# Substitutions in a nanobody against a YbjN domain-containing protein

The nanobody covers a patch of strand, loop and helix on its target, a YbjN domain-containing protein from Chloroflexota. The target sequence may represent a single domain of that protein.

Target: MSELFDTLKSFFFNDEWFYIEVDDRPLLRLNHWGENGRFSCQAEINENQKIFYFYSYFPVNVPPEKRSQIAELITRINYGMRVGNFELDYEDGEVRFKTSIDVENVDLSQALVSNHVYANVWTMDRYLSALFAVIYGNISPQEAADQIEE

Starting nanobody: QVQLQESGGGLVQAGGSLRLSCAASEHIRNLILNGWFRQAPGKEREFVAAISWGNGNTYYADSVKGRFTISRDNAKRTQYLQMSSLKPEDTAVYYCAARSLDRPADPTLGFSYWGQGTQVTVSS

Here is the predicted structure of the unmutated complex.
């Protein structure tokens, strides 16, 4: 276990997150209970590259017939993002929000972890309803994006 | 194990109304969505309606929007689908569903738990 991974575990323990360690990997599984919904998360260290990744997962895979509309929605949303971005896996319809930070030759502080994690989960929570509206509500990507911006 | 059970299906004339109910045998932890799907003979199962946990936002397929209403009573662990202005095209087996973080979702339909279905038949 690297010192980077120990830093992550310390943060989540001190911030009172329930997490599960994935055996033999520098990877934590967590859940977040936001104001607008619940979703799973992962925190991971790439040991070779010294990168901290945090992922929030949208809780429903996008059906094939909606993937192009979700791609448009996340493209519109991502353009204005200050930190992180949404990603769509076209093969299985998984949507996630990714934040990452390169910490090679830099200390990974508790404050950096906190800012990184909360920027991520607050963004996923904010956009849950837009994603659901496009998938299930037949709302256009532009309309869904516009509704969240106001 | 959580089991979902539909009730309230049956035969109804076009223009009529039905209310479907779906009871969960026990509390579903980490609930995300409750939903209804339907499957007509020879067709794939299709989305009808969903209601999100927490904020209660609702979503409807275009074919039912304005005619169907999904709701939930958390104290009774029951979800409902109120169907009005029914058409022969609404004839199908209706399935209730729930998405929870505690159980993997169907990779195509996106829900974790499924009822056994209840038949709705709309005569012309």
């Amino acid at each position: 276990m690297s010192e980077l991974f120990d830093t992550l575990k310390s943060f989540f323990f001190n911030d009172e997150w329930f997490y599960i360690e994935v055996d033999d990997r520098p990877l934590l599984r967590l859940n977040h209970w936001g104001e607008n919904g619940r979703f799973s998360c992962q925190a991971e260290i790439n040991e070779n590259q010294k990168i901290f990744y945090f992922y929030s997962y949208f809780p429903v895979n996008v059906p094939p017939e909606k993937r192009s509309q979700i791609a448009e929605l996340i493209t519109r949303i991502n353009y204005g993002m200050r930190v992180g971005n949404f990603e769509l896996d076209y093969e299985d319809g998984e949507v996630r929000f990714k934040t990452s930070i390169d910490v090679e030759n830099v200390d990974l502080s508790q404050a950096l972890v906190s800012n990184h994690v909360y920027a991520n989960v607050w963004t996923m929570d904010r956009y849950l309803s837009a994603l659901f509206a496009v998938i299930y509500g037949n709302i256009s990507p532009q309309e869904a994006a516009d509704q969240i911006e106001e | 194990q959580v089991q979902l059970q539909e009730s309230g299906g049956g035969l109804v004339q076009a223009g009529g109304s039905l209310r479907l109910s779906c009871a969960a045998s026990e509390h579903i932890r980490n609930l995300i969505l409750n939903g209804w799907f339907r499957q007509a003979p020879g067709k794939e199962r299709e989305f009808v309606a969903a209601i999100s946990w927490g904020n209660g936002n609702t979503y409807y397929a275009d074919s039912v929007k304005g005619r169907f209403t999904i709701s939930r009573d958390n104290a009774k662990r029951t979800q409902y689908l109120q169907m009005s202005s029914l058409k022969p095209e609404d004839t199908a087996v209706y399935y209730c569903a729930a998405r929870s973080l505690d159980r993997p979702a169907d990779p195509t339909l996106g829900f974790s738990y499924w009822g056994q279905g209840t038949q709705v038949t709309v005569s012309s």

Numbering runs sequentially along each chain, without an antibody scheme. On the target, the patch takes in strand residues N31, W33, R38 and F39, loop residues N36 and P59, and a helix bearing F132, A133 and Y136.

All structures and binding effects here come from modeling, and none has been tested by experiment. Every substitution is in the nanobody, and each variant is built on and compared with the incumbent, the best design so far.

## CDR3 and CDR1 along the target's strands and loops

R99K+P107E+T108V+L109G alters CDR3. R99 hydrogen-bonds to the backbone of target P59, while P107, T108 and L109 only graze target N61, P63 and Y136, respectively. Predicted binding is essentially unchanged, and the incumbent stays. K99 lacks the arginine's hydrogen bond, and E107 and V108 make no lasting contact. The G109 backbone, however, bonds to target Y136, and nanobody L33 now packs against that tyrosine. Losses and gains may cancel.

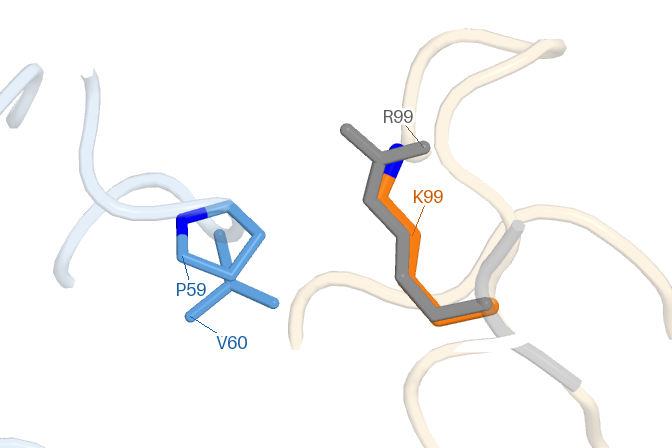
R99K near target P59 and V60, with the old side chain gray, the new one orange and target residues blue. Here and below, any dashes link polar atoms that lie close in one sampled model; only those that persist from model to model count as bonds in the text.

L101I changes a CDR3 leucine that rests on target N31, R38 and F39. The variant is predicted to bind worse and is set aside. I101 keeps target N31 and F39 but loses R38. Both side chains are nonpolar and equal in size, so the likely cause is shape: isoleucine branches closer to the backbone.

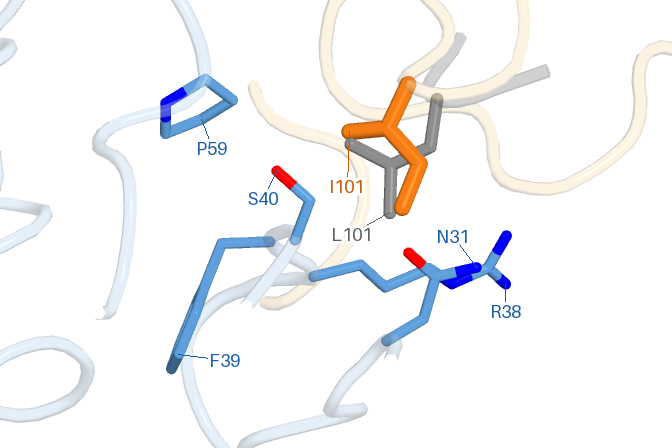
L101I among target N31, R38, F39, S40 and P59.

I32V shortens a CDR1 side chain that lies against target R38 and P59. Predicted affinity rises, and this variant becomes the incumbent. V32 touches the same two residues, so the contacts do not explain the gain. The smaller side chain may simply fit more easily.

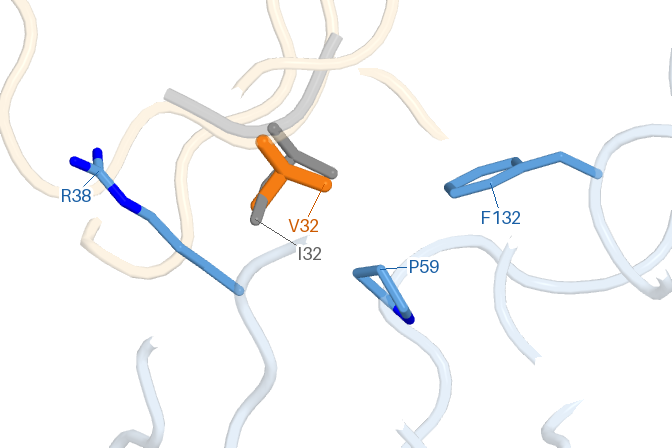
I32V beside target R38, P59 and F132.

## The CDRs across the strands and helix

L31D+L33V+L101M+F111W spans CDR1 and CDR3. The L31 backbone bonds to target R38, L33 packs against target F132 and Y136, L101 sits on target N31, R38 and F39, and F111 brushes target Y136. Predicted binding is much weaker, so the incumbent stands. The model finds no reliable placement for the nanobody, and the loss cannot be assigned to any one substitution.

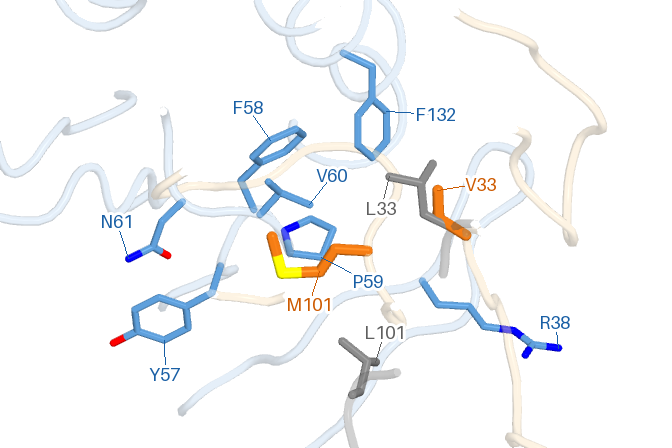
L101M and L33V, overlaid on the earlier design's pose, near target R38, P59, V60 and F132.

Y59F+R99F+L101V+P107H combines CDR2 with CDR3. Nanobody Y59 covers target F132, A133 and Y136, and R99 bonds to the backbone of target P59. L101 contacts target N31, R38 and F39, while P107 skims target N61. The combination is computed to be strongly unfavorable and is dropped. Its pose is too uncertain to read contacts from. Valine shares the early branching of isoleucine and may contribute at 101, but the other substitutions could matter as much.

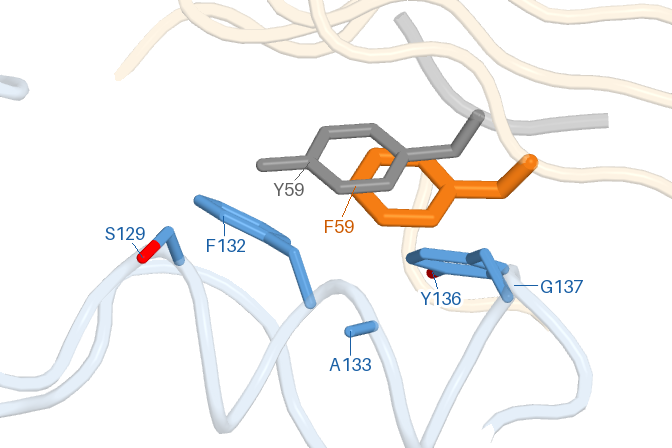
Y59F beside target S129, F132, A133, Y136 and G137.

W53Y exchanges the CDR2 aromatic ring that lies against target R38. Predicted binding is about the same, and W53 is retained. Y53 also packs on the arginine, which suggests that either flat ring offers it an adequate surface.

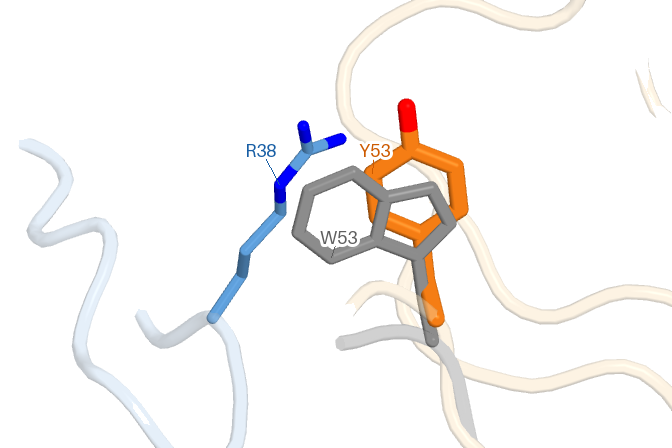
W53Y next to target R38.

## CDR3 from the target's loop to its strands

R99L+A105S+P107Y+L109Y changes four CDR3 residues. R99 bonds to the backbone of target P59, A105 has no persistent contact, and P107 and L109 lightly touch target N61 and Y136, respectively. This variant is predicted to bind better, and all four substitutions join I32V in the incumbent. L99 packs on target P59, S105 hydrogen-bonds to the backbone of target N61, and Y107 rests against that asparagine. The Y109 backbone bonds to target Y136, while nanobody V32 loses its packing on target R38. Fuller coverage of the target loop plausibly helps, though no single substitution can take the credit.

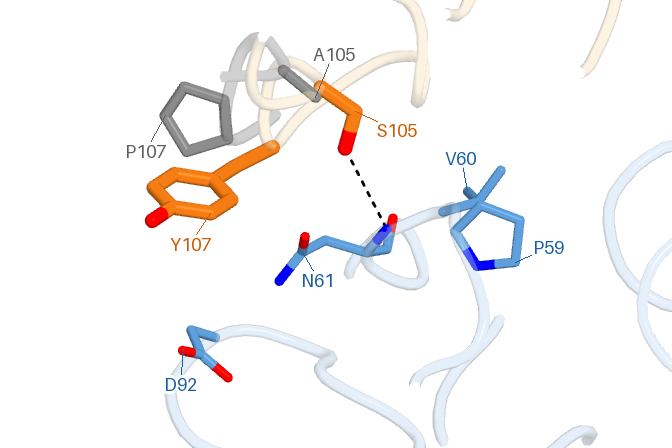
P107Y and A105S around target P59, V60, N61 and D92.

L101Q puts a polar amide in place of the leucine on target N31, R38 and F39. Predicted affinity falls sharply, and the leucine stays. Q101 still packs on target R38 and F39 and even bonds to the F39 backbone, but it loses target N31. Burying an amide means stripping away its water, a cost that one hydrogen bond probably fails to repay.

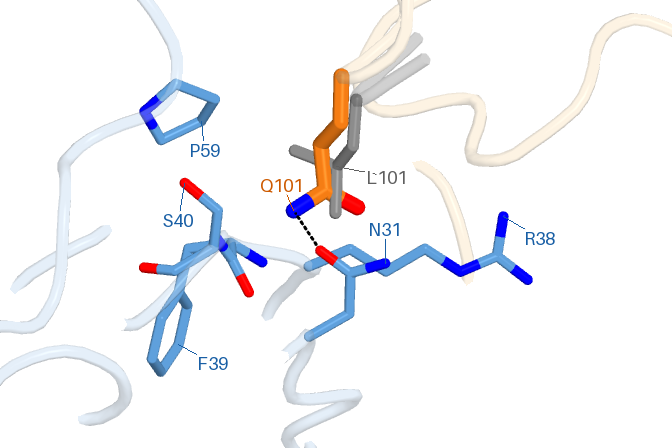
L101Q with target N31, R38, F39, S40 and P59.

## CDR1 and its neighbors

L33V trims the CDR1 leucine that packs against target F132. Predicted binding is greatly reduced, and the variant is discarded. V33 makes no sustained contact with the target, and nanobody N30 loses its hydrogen bond to target W33, although L99 gains packing on target V60. Valine appears too short to reach the helix, and CDR1 may shift as a result. This substitution could also have contributed to the outcome of L31D+L33V+L101M+F111W.

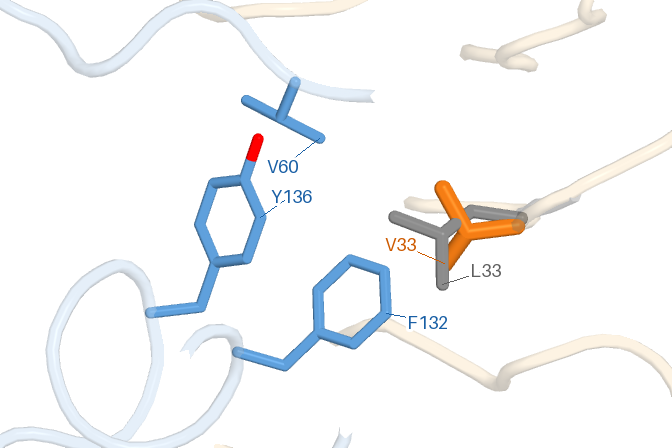
L33V near target V60, F132 and Y136.

L31F enlarges a CDR1 residue whose backbone bonds to target R38. There is little change in predicted binding, so L31 remains. F31 makes the same bond, and nanobody Y107 picks up a contact with target D92. Because the bond comes from the main chain, side-chain size probably matters little here.

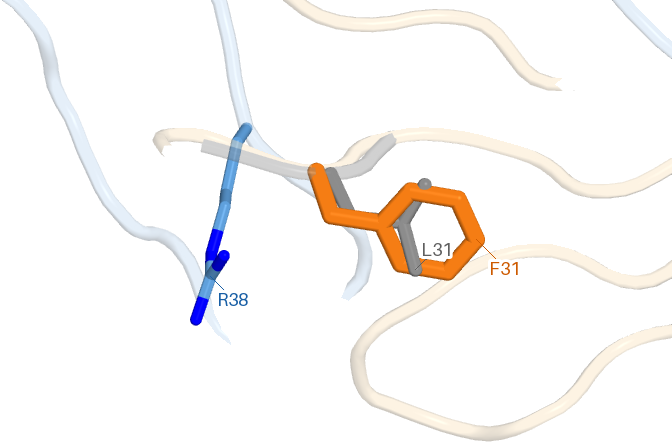
L31F alongside target R38.

N30I replaces the CDR1 asparagine that hydrogen-bonds to target W33. The substitution is computed to be unfavorable and is not kept. I30 only grazes target N31, W33 and R38. Its side chain cannot form a hydrogen bond, and it apparently gains too little packing to compensate.

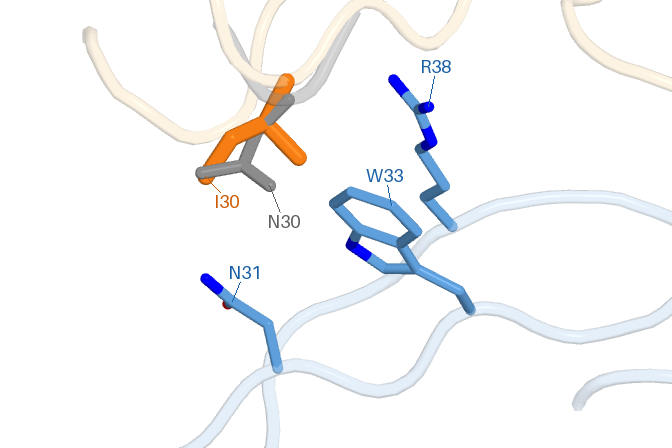
N30I facing target N31, W33 and R38.

## CDR2 and CDR3 around target R38 and Y136

W53Y returns, now on the incumbent with the altered CDR3, where W53 still lies against target R38. Again predicted binding holds level, and the incumbent is unchanged. Y53 preserves the arginine contact, and nanobody L33 gains packing on target Y136. The two rings thus look interchangeable in both backgrounds.

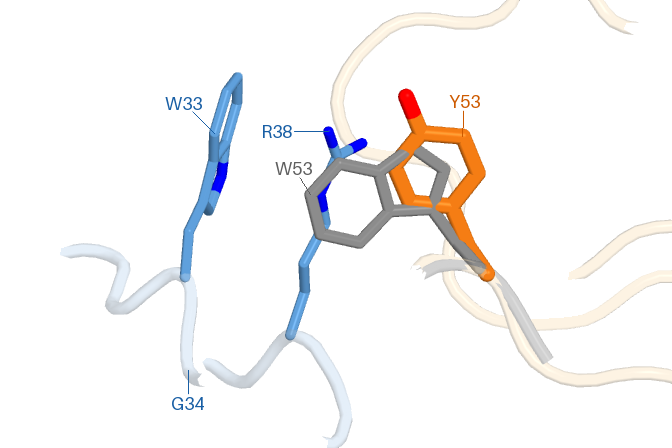
W53Y with target W33, G34 and R38.

L101K introduces a positive charge where the leucine meets target N31, R38 and F39. The variant is predicted to bind far worse and is rejected. No dependable pose emerges. Lysine would bring its charge close to target R38, and both repulsion and burial could be costly. Taken with isoleucine and glutamine, this suggests that the site selects for leucine's shape as well as its nonpolar character.

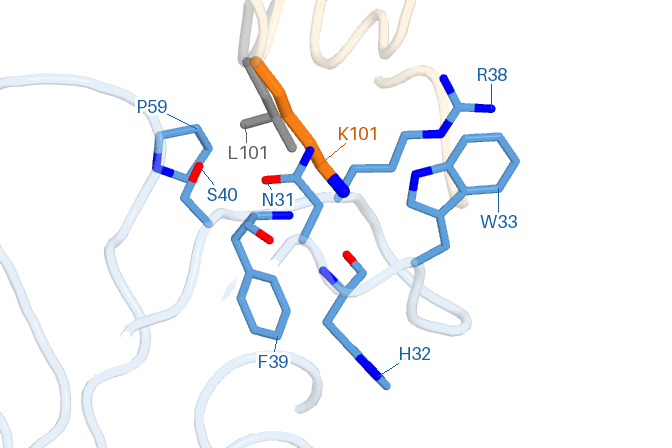
L101K, laid onto the earlier design's pose, among target N31, W33, R38, F39 and P59.

F111D swaps a CDR3 phenylalanine, which in this incumbent packs on target Y136, for a small acid. Predicted binding is far weaker, and F111 is kept. The model cannot settle on a binding position. Aspartate presumably removes nonpolar cover from the tyrosine and may also unsettle CDR3 itself.

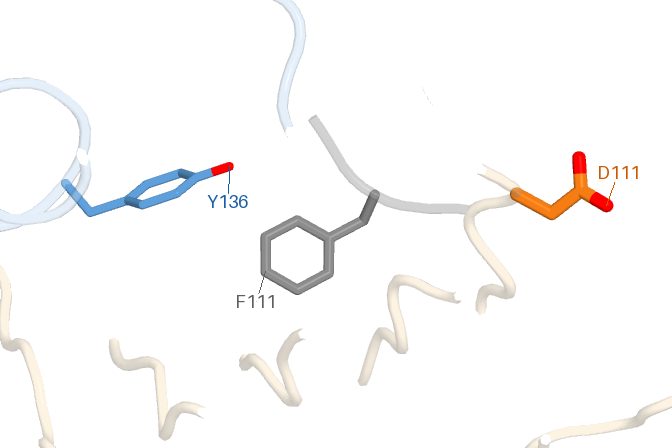
F111D, placed on the earlier design's pose, beside target Y136.

L31W+S52P+Y107L+Y109L reaches into all three CDRs. The backbones of L31 and Y109 bond to target R38 and Y136, respectively, S52 just brushes target N36, and Y107 packs on target N61. Predicted affinity hardly moves, and none of the four is carried forward. Both backbone bonds survive, and L107 still packs on target N61, so these contacts do not seem to need the previous side chains. P52 reaches target F132, and nanobody L33, Y59 and L99 add contacts with target Y136, G137 and V60, respectively. Nanobody N55 loses its bond to target N36, which may offset those additions.

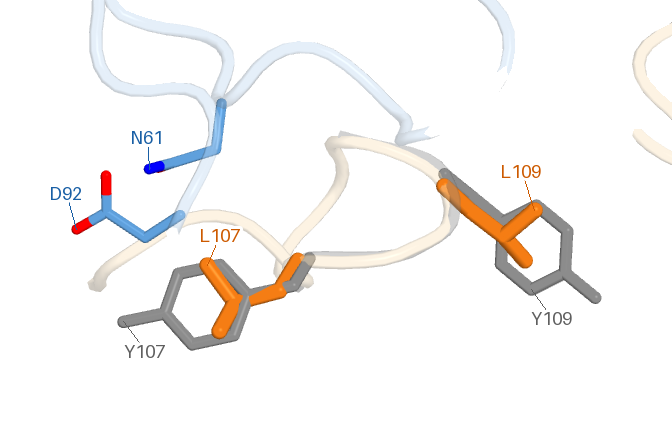
Y107L and Y109L, with target N61 and D92 drawn.

## CDR2 against the helix

Y59Q replaces the CDR2 tyrosine lying on target F132 and A133. Predicted affinity drops steeply, and the tyrosine stays. The modeled complex is too uncertain to give new contacts. A flexible amide is probably a poor substitute for a broad ring on this nonpolar surface. Whether a ring alone suffices is unresolved, since Y59F appears only alongside other substitutions.

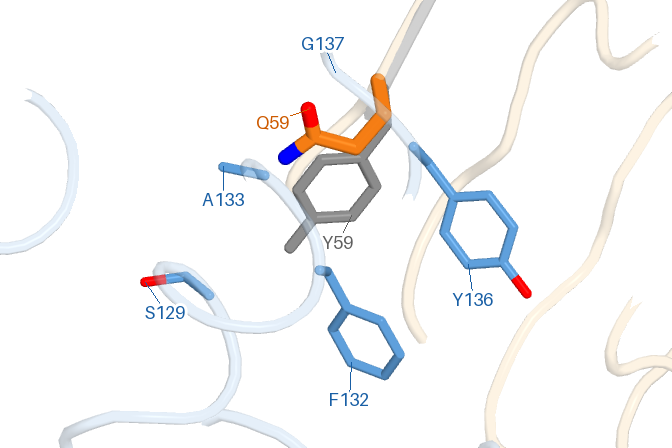
Y59Q against target S129, F132, A133, Y136 and G137.

S52Q lengthens the CDR2 serine that makes only glancing contact with target N36. Predicted binding is improved, and the variant becomes the incumbent. Q52 hydrogen-bonds to target S129 and the backbone of target N36, and it packs on target F132. Nanobody N55 adds a backbone-to-backbone bond with target N36 and a bond to target S129, while nanobody L33 gains packing on target Y136. Glutamine seems long enough to bridge the target's loop and helix. P52 also reached F132, in a combination with no predicted gain, so the polar links may be what sets glutamine apart.

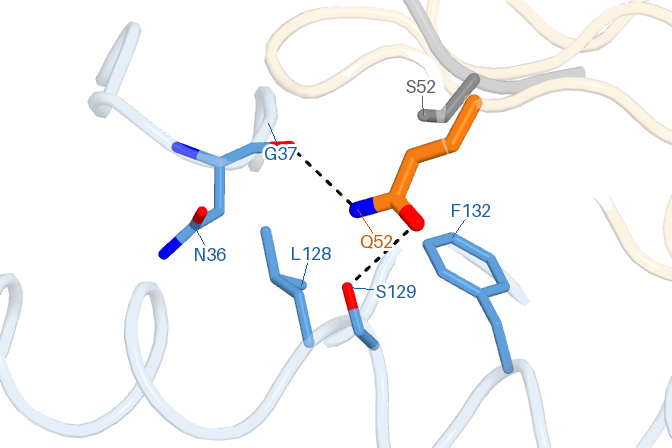
S52Q among target N36, G37, L128, S129 and F132.

## What the target wants from a binder

The best design overall carries I32V+S52Q+R99L+A105S+P107Y+L109Y. It is predicted to bind far better than the starting nanobody, and its interface is modeled with confidence.

Final nanobody: QVQLQESGGGLVQAGGSLRLSCAASEHIRNLVLNGWFRQAPGKEREFVAAIQWGNGNTYYADSVKGRFTISRDNAKRTQYLQMSSLKPEDTAVYYCAALSLDRPSDYTYGFSYWGQGTQVTVSS

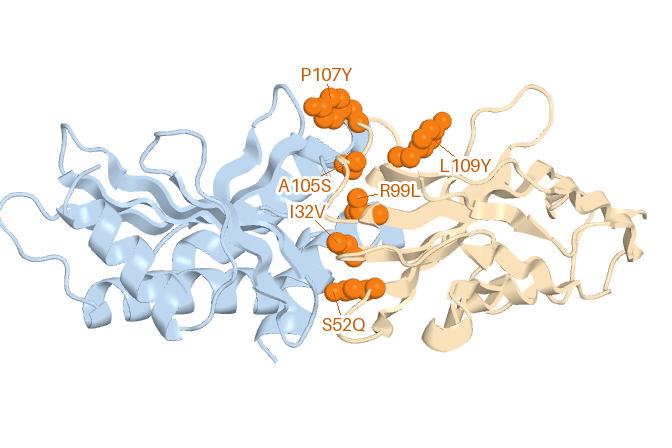
The whole final complex, with the target pale blue, the nanobody pale orange and side chains that differ from the start as orange spheres.

On the target helix, the predictions favor nonpolar cover for F132 and Y136, supplied by the nanobody's leucine at 33 and aromatic rings at 59 and 111. Framework F47 also packs there, and D62 and K65 bond to target N138 and G137, though these three positions are never varied. Beside that cover, glutamine at nanobody position 52 is favored for linking target N36 and S129.

On the target strands, the predictions favor the nanobody's leucine at 101 against target N31, R38 and F39, and its asparagine at 30 as a hydrogen-bond partner for target W33. Along the target loop from P59 to N61, they favor valine at nanobody position 32, together with L99, S105 and Y107, which are supported as a group with Y109. There is latitude at nanobody position 53, where tryptophan and tyrosine both serve, and at 31 and 109, which bond through their backbones.

The changes to avoid in the nanobody, according to the predictions, are a polar, charged or β-branched residue at 101, shortening leucine 33, losing the hydrogen bond at 30, and trading the rings at 59 or 111 for polar or charged side chains.